A protein surface that mixes acidic side chains with exposed prolines, methionines and aromatic rings poses two problems at once. Its charges need water or polar partners, while its greasy patches are best covered. Here an antibody Fv faces such a site on a limonene-1,2-epoxide hydrolase domain-containing protein from Alphaproteobacteria. All the structures and outcomes below are computed predictions, untested at the bench.

Target sequence: MMTNRDQALAFIELWSRRDLDAILAAMTDDCFYHNIPWPPLVGRDAIREGLAMFVGDAEAIDWRVLHAAETPDGAVLTERLDRFLIKGQWIEMPVMGTFELRDGLIARWRDYFDAAQFQQAMAALA

Starting design: VH: QVQLVQSGAEVKKPGSSVKVSCKASGGSLTYLIIHWVRQAPGQGLEWIGRIVFYNGDTNYNQKFKGRATITADKSTSTAYMELSSLRSEDTAVYYCARRFYLFGELKFYWGQGTLVTVSS VL: QIQLTQSPSSLSASVGDRVTITCSASSSVEAVYWYQQKPGKAPKAWIYYTSYLVSGVPSRFSGSGSGTDYTLTISSLQPEDFATYYCQQRYRGIRTFGGGTKVEIK

Predicted structure:
């Protein structure tokens, strides 16, 4: 039996395949996905729309888990270095993320990061 | 530049069908989702349904199930909304819409609207 | 499907007034979405997921609520704010709109 921690880590690794169908299939229909600096995306349609450019335009995704822990109530906490190859350039973002699961699927996902750092890195792509 | 361009106005008789097109250009088109919304003269907004281009998945407002058919042509990035068994109450401006979410920026695009007039 | 009732259906107000529009759902929803529409124009997305202002929306607008009861508030009404406002819900991917609230100049 996989722990919630193991399931969240498998979900993170899934992103290296850049298959939006597979990513969405690992979430509940009503999944709450919140990049904290930005508005939340709720439900598979909103999440699909929100991830379309990222998954479609990234040439590679390499999300590195530095630390992961599971709380007594089953939430998974991760510290990551999220790396994306876009327009031939690697962008690296330190991220703290939380995952809550329901029936083996991601039900709630929050990522905390510096949005100004991200936007500066994106603006430098020319 | 992201743009949605709809087909021109139509005049239809009761009992017939209409098919409105919506061509998308600009931005990423891989995971395009097109929504259809209508507005009768002097009335509020009504969501008809939406289509996910890459797999053809559709959802419909229950009110239009059985009469509305939304399809997509991925090769031309064009969505179609067909409404059958037209009645005078179906006279409305029909809009297509998409959202475009790029790294925290949420943008909304609407087609110019297509007036469909159903008159006996 | 979940029905949304907006109140009032119309209101008259002066520049500088505080305006509050309500949206009541027939059963609980997680969030509502607000649109602004001016005559002859396509609607514009205005407030996302109850309280997040769409880019370019002035800070005098706010949204709040939970469960079945939601509000849009304009703290100090400006001339460009006279429009019809619609709420929308998206429970299980099915969208319905409220009937609209027309904000008119007094």
């Amino acid at each position: 039996m996989m722990t919630n921690r193991d399931q969240a880590l498998a979900f993170i690794e899934l992103w290296s395949r850049r298959d939006l169908d597979a990513i969405l299939a690992a979430m509940t229909d009503d999944c709450f996905y919140h990049n904290i600096p930005w508005p939340p995306l709720v439900g598979r349609d909103a999440i699909r729309e929100g991830l379309a450019m990222f998954v479609g335009d990234a040439e590679a995704i390499d999300w590195r888990v530095l630390h992961a822990a599971e709380t007594p109530d089953g939430a998974v906490l991760t510290e990551r270095l999220d790396r994306f190859l876009i327009k031939g350039q690697w962008i690296e973002m330190p991220v703290m993320g939380t995952f809550e699961l329901r029936d083996g699927l991601i039900a709630r996902w929050r990522d905390y990061f510096d949005a100004a750092q991200f936007q500066q890195a994106m603006a430098a792509l020319a | 530049q992201v743009q949605l361009v709809q087909s021109g106005a139509e005049v239809k008789k009761p009992g017939s069908s209409v098919k409105v097109s919506c061509k998308a250009s600009g931005g990423s088109l891989t995971y395009l989702i097109i929504h259809w919304v209508r507005q009768a003269p002097g009335q509020g907004l009504e969501w008809i349904g939406r289509i996910v281009f890459y797999n053809g998945d559709t959802n419909y407002n229950q009110k239009f199930k059985g009469r509305a058919t939304i399809t997509a042509d991925k090769s031309t990035s064009t969505a179609y909304m067909e409404l059958s068994s037209l009645r005078s109450e179906d006279t409305a401006v029909y809009y297509c819409a998409r959202r475009f979410y790029l790294f925290g920026e949420l943008k909304f695009y609407w087609g110019q609207g297509t007036l469909v007039t159903v008159s006996s | 499907q979940i029905q949304l009732t907006q109140s009032p259906s119309s209101l008259s107000a002066s520049v500088g007034d505080r305006v509050t529009i309500t949206c009541s759902a027939s059963s609980s929803v997680e969030a509502v979405y607000w649109y602004q529409q001016k005559p002859g124009k396509a609607p514009k997305a205005w407030i996302y997921y109850t309280s997040y202002l769409v880019s370019g929306v002035p800070s005098r607008f706010s949204g709040s609520g939970s469960g079945t009861d939601y509000t849009l508030t304009i703290s100090s009404l400006q001339p460009e704010d006279f429009a019809t406002y619609y709420c929308q819900q998206r429970y299980r991917g099915i969208r319905t709109f409220g009937g609209g609230t027309k904000v008119e100049i007094k």

Antibody residues carry the label VH or VL and are numbered sequentially along each chain. Unlabelled residues belong to the target.

## Trial 1: VH Y54S and VL E30Y

Together, VH Y54S and VL E30Y give a better predicted binder. The serine in CDR-H2 keeps the old tyrosine's hydrogen bond to target D21, but gives up its packing there and its contacts with R48. In CDR-L1, a glutamate that only grazes the target becomes a tyrosine resting on V42. VH Y31 also gains hydrogen bonds to the backbone of R18 and L20. Either mutation could be responsible, and both carry forward.

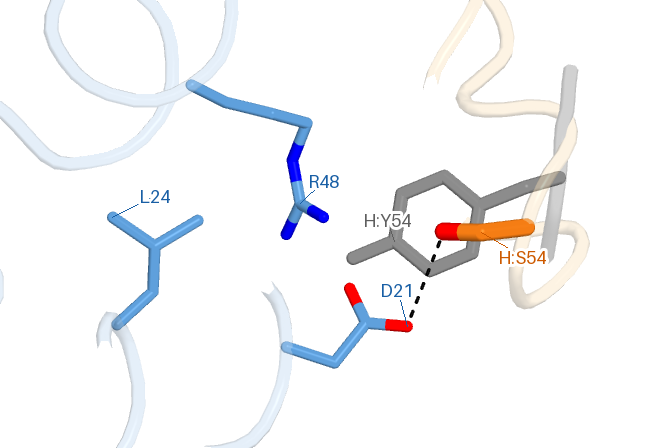
VH Y54S near target D21, L24 and R48, with the old side chain gray, the new one orange and target residues blue. Dashes in these pictures mark polar contacts in a single prediction; the description keeps to bonds found in a majority of the models.

## Trial 2: VL R90D

The predicted effect of VL R90D is large and positive, so it joins the best design so far. Neither side chain holds a contact with the target, but nearby in CDR-L3, VL R92 gains a salt bridge to target D30. The benefit seems indirect: reversing the charge may help the loop present that neighboring arginine.

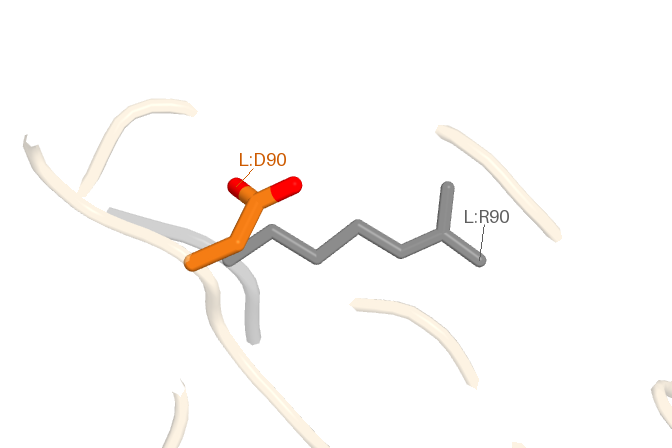
VL R90D, with no target residue near enough to show.

## Trial 3: VH F103R and VL Y30L

Combining VH F103R with VL Y30L makes a poorer predicted binder, and both are dropped. The CDR-H3 phenylalanine lies against F118 and M122, a hydrophobic patch where charged arginine finds no hold. Leucine keeps the tyrosine's contact with V42 but misses D30, and VL R95 loses its salt bridge to E49. Lost packing is a plausible cause, though the two mutations cannot be separated.

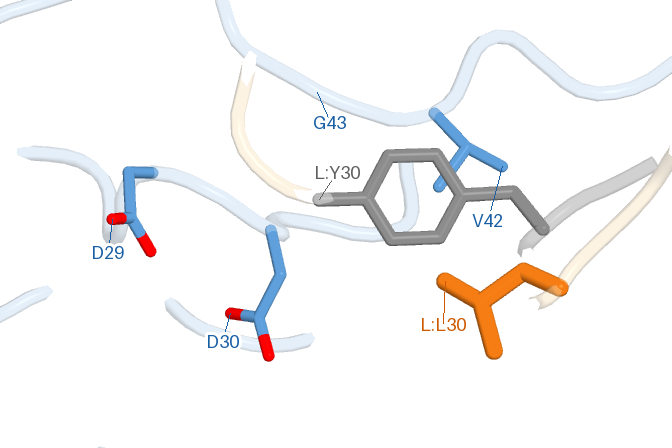
VL Y30L beside target D29, D30, V42 and G43.

## Trial 4: VH R98N

VH R98N leaves the prediction about level and is not kept. The arginine only brushes M53, and asparagine makes no lasting contact. Elsewhere, VH N55 gains a hydrogen bond to D21, while VH I33 and VL Y30 lose some packing. The arginine appears to contribute little directly.

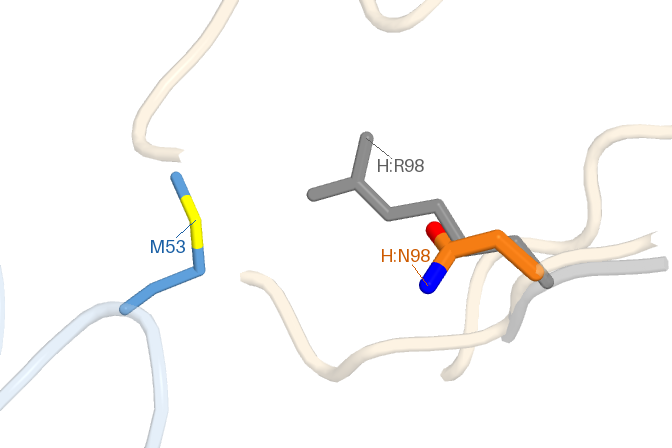
VH R98N near target M53.

## Trial 5: VL Y30D and VL Y49L

For VL Y30D with VL Y49L, the predicted effect is negative, so both tyrosines stay. VL Y30 covers target D30 and V42, whereas aspartate scarcely reaches V42. In CDR-L2, leucine retains P40 but also lets go of V42. The smaller side chains probably leave this stretch less well covered.

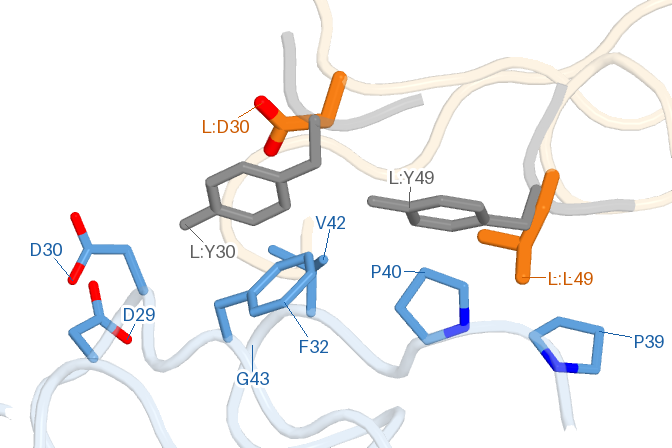
VL Y49L and VL Y30D with target D30, F32, P39, P40 and V42.

## Trial 6: VH Y31R and VL R92K

VH Y31R and VL R92K make little predicted difference and are set aside. The CDR-H1 tyrosine's backbone hydrogen bonds disappear, along with its packing against L20, A52 and V55. Lysine touches D29 but lacks the salt bridges that VL R92 makes to D29 and D30. New contacts from VH N55 and VH F103 may compensate, but the contacts do not fully explain why so much can be lost.

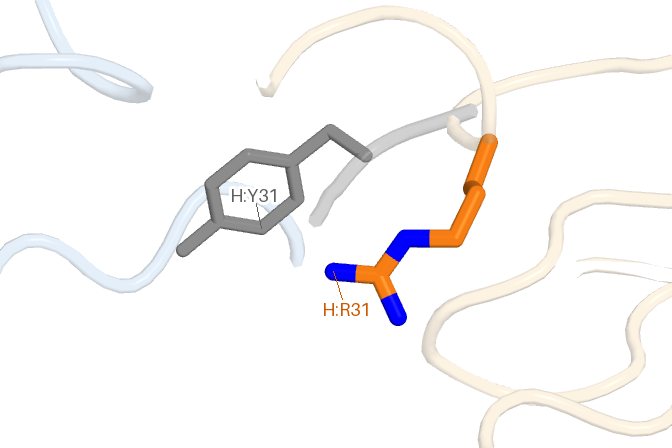
VH Y31R, with the old binder overlaid on the new pose and no target residue near enough to show.

## Trial 7: VH V52I and VH F100M

With VH V52I and VH F100M, predicted binding is essentially unchanged, and the pair is not adopted. Isoleucine meets R48 as valine does, and methionine takes over the phenylalanine's contact with M53. Each swap preserves both hydrophobic character and partner.

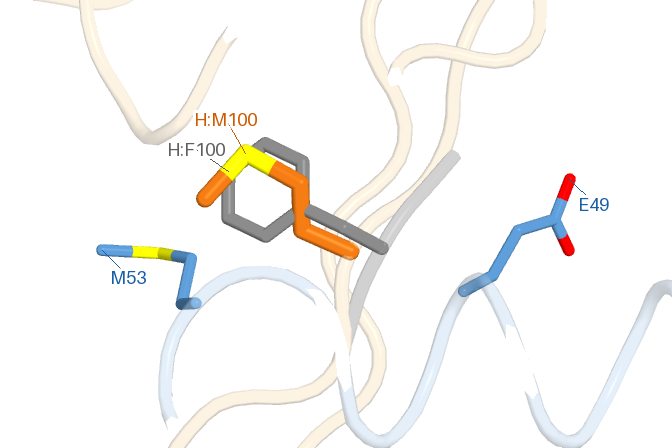
VH F100M beside target E49 and M53.

## Trial 8: VH F103Y

The predicted effect of VH F103Y is neutral, so phenylalanine remains. Tyrosine still lies against F118 and M122 and also reaches F54. The patch seems to accept either ring, with no evident reward for the added contact.

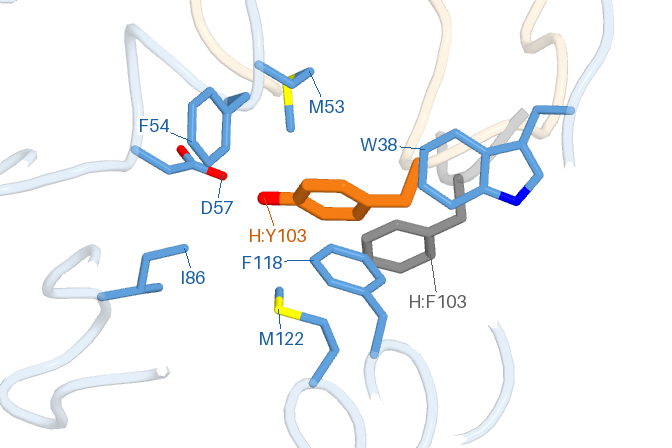
VH F103Y among target W38, F54, F118 and M122.

## Trial 9: VH F100M and VH F108S

Pairing VH F100M with VH F108S yields a better predicted binder, which becomes the best design so far. Methionine again replaces phenylalanine against M53, and neither residue at VH 108 engages the target. Elsewhere, VH S28 gains a hydrogen bond to the A52 backbone, VH Y31 reaches R48 and VH F103 reaches Q119, although VH R99 loses its salt bridge to E49.

The loops may be settling differently. Trial 7's neutral result hints that VH F108S matters, but neither mutation is tested alone.

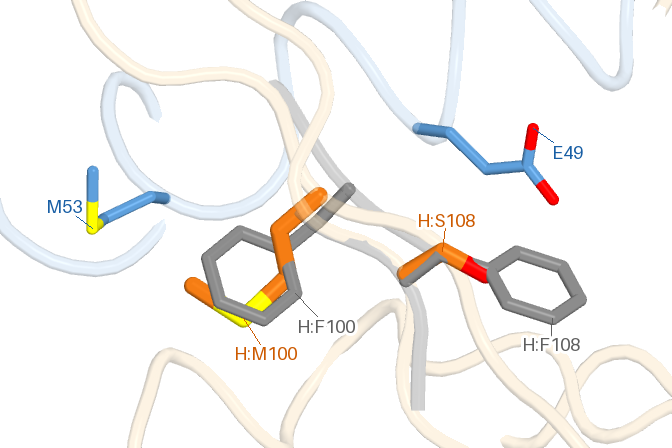
VH F100M and VH F108S with target E49 and M53.

## Trial 10: VH Y31R and VH N55D

VH Y31R plus VH N55D has a negative predicted effect and is discarded. Arginine again fails to reproduce the tyrosine's hydrogen bonds and packing. At VH 55, an asparagine that hydrogen-bonds to D21 becomes a negative charge beside that same acid. Repulsion is a reasonable suspect, since VH Y31R is tolerated in trial 6, though in a different background.

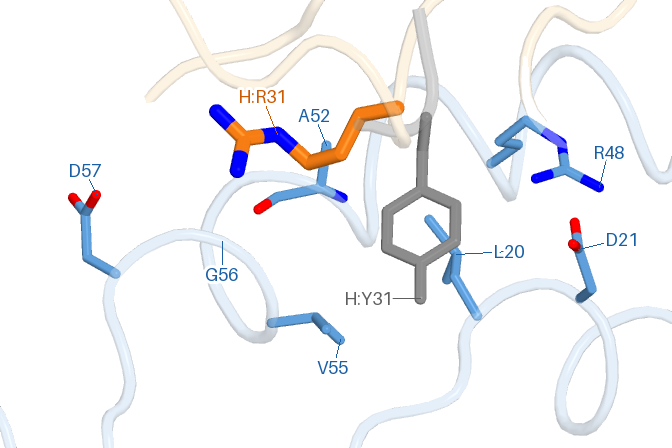
VH Y31R near target L20, R48, A52 and V55.

## Trial 11: VH R50K and VH Y101H

The prediction hardly moves with VH R50K and VH Y101H, and neither is retained. Lysine preserves the arginine's salt bridge to D45. Histidine covers L41, E49 and G50 as tyrosine does, and its backbone adds a hydrogen bond to the E49 backbone, while VL R95 loses its salt bridge there. Both replacements appear to do the original jobs.

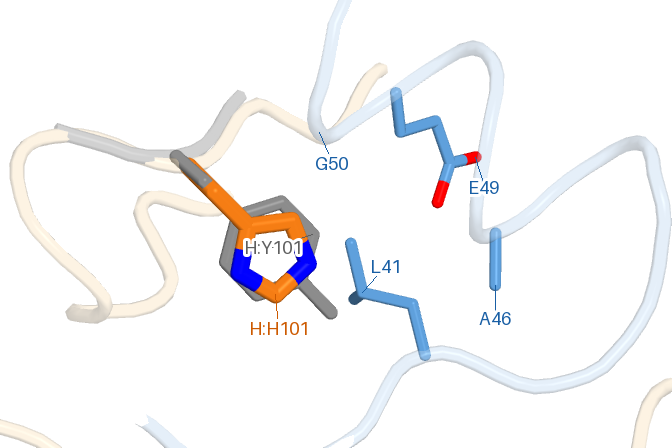
VH Y101H against target L41, A46, E49 and G50.

## Trial 12: VL Y30E and VL R92G

VL Y30E with VL R92G is neither a better nor a poorer predicted binder, and is left behind. Glutamate keeps the contact with V42 but not D30, and glycine gives up the salt bridges to D29 and D30. The contacts do not explain this tolerance. As in trial 6, those bridges look dispensable, which cautions against crediting the gain in trial 2 to a salt bridge alone.

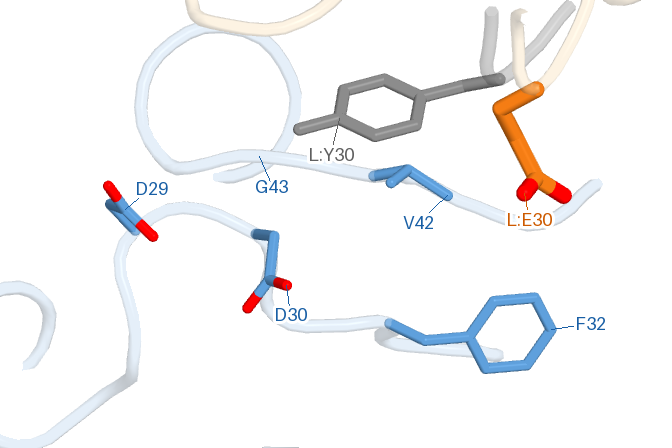
VL Y30E near target D29, D30, F32 and V42.

## Trial 13: VH N59R and VL Y49W

Introducing VH N59R and VL Y49W has no clear predicted effect, so neither goes forward. VH 59 loses only a glancing contact with D45. Tryptophan covers P39, P40 and V42 just as tyrosine does, consistent with the way flat aromatic rings sit well against prolines. The larger ring finds no new partner.

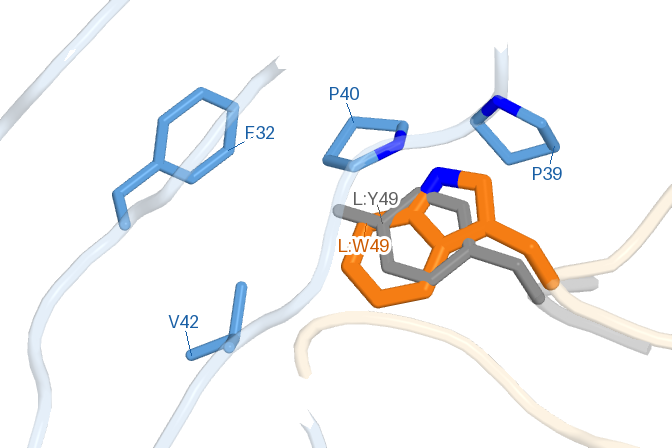
VL Y49W with target F32, P39, P40 and V42.

## Trial 14: VH N55R and VH N59Y

Predicted binding holds steady with VH N55R and VH N59Y, and the best design so far stands. Arginine stays against D21 without the asparagine's hydrogen bond, and tyrosine skims D45 much as its predecessor does. Set beside trial 10, this suggests that avoiding a negative charge at VH 55 matters more than that particular hydrogen bond.

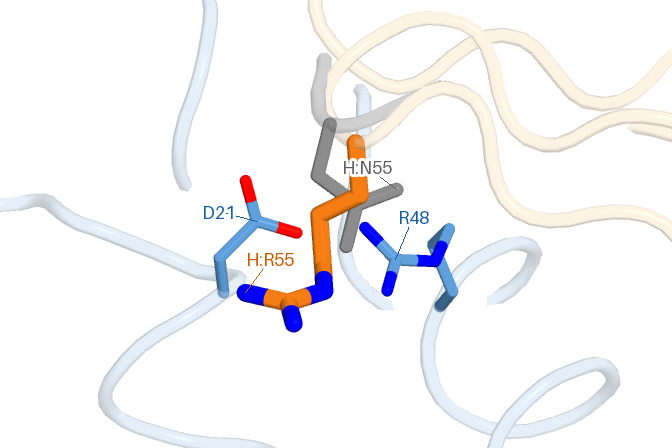
VH N55R beside target D21 and R48.

## Trial 15: VH R50N and VH N59S

VH R50N and VH N59S produce a poorer predicted binder and are rejected. The short, neutral asparagine cannot replace the salt bridge to D45, and VH I33 loses its packing against D45 and E49. Serine at VH 59 forfeits only a marginal contact. Because lysine is tolerated at VH 50, and other swaps at VH 59, the missing positive charge is the likelier cause.

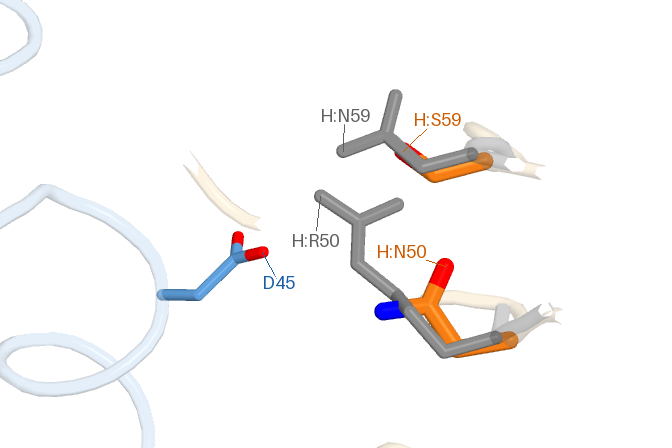
VH R50N and VH N59S near target D45.

## Trial 16: VH K107R and VL G93S

The predicted effect of VH K107R with VL G93S is negligible, and they are not kept. Neither lysine nor arginine at VH 107 has a stable target partner. Serine turns the glycine's faint contact with D45 into a hydrogen bond, which may do no more than replace one with water.

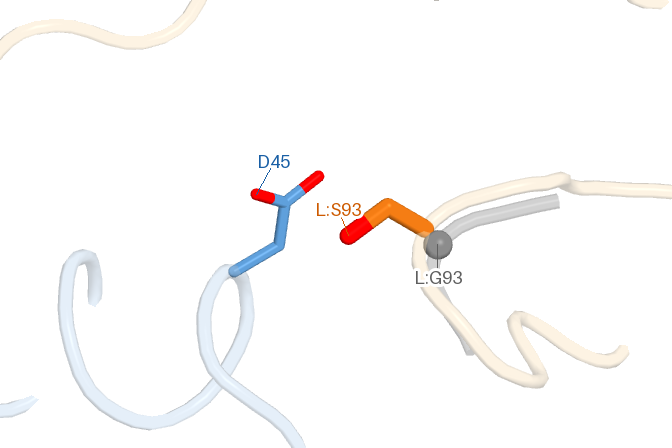
VL G93S beside target D45.

## What this target wants

The best design overall comes from trial 9 and carries VH Y54S, VH F100M, VH F108S, VL E30Y and VL R90D. It is a far better predicted binder than the start, with a confidently modelled interface.

Final design: VH: QVQLVQSGAEVKKPGSSVKVSCKASGGSLTYLIIHWVRQAPGQGLEWIGRIVFSNGDTNYNQKFKGRATITADKSTSTAYMELSSLRSEDTAVYYCARRMYLFGELKSYWGQGTLVTVSS VL: QIQLTQSPSSLSASVGDRVTITCSASSSVYAVYWYQQKPGKAPKAWIYYTSYLVSGVPSRFSGSGSGTDYTLTISSLQPEDFATYYCQQDYRGIRTFGGGTKVEIK

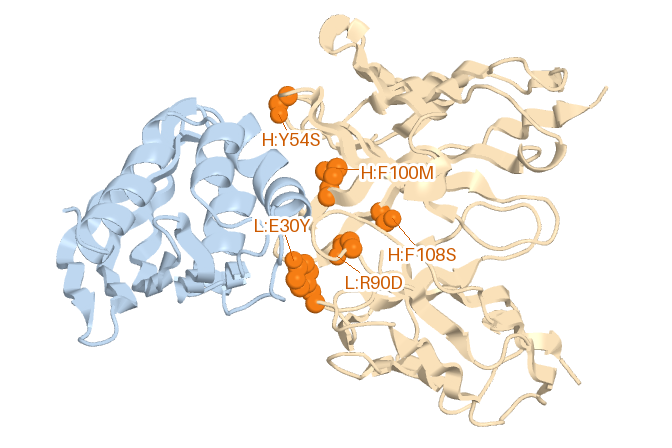
The final complex, with the target pale blue, the binder pale orange and side chains that differ from the start as orange spheres.

The predictions favor aromatic cover for the target's nonpolar patches: phenylalanine or tyrosine at VH 103 against F118 and M122, a ring at VH 101 over L41 and G50, and rings at VL 49 and, less strictly, VL 30 along the stretch from P39 to V42. A hydrophobic residue at VH 100 suits M53. They also favor arginine or lysine at VH 50 opposite D45, with neutral polar residues at VH 54 and VH 55 serving D21. VH Y31 and VL R92 make extensive contacts, yet prove replaceable in some combinations.

Away from direct contact, the predictions strongly prefer aspartate to arginine at VL 90, and favor serine at VH 108 together with methionine at VH 100. The likely things to avoid, all inferred from paired mutations, are a charge at VH 103, an acid beside target D21, a short neutral residue at VH 50, and shrinking VL Y30 and VL Y49 together.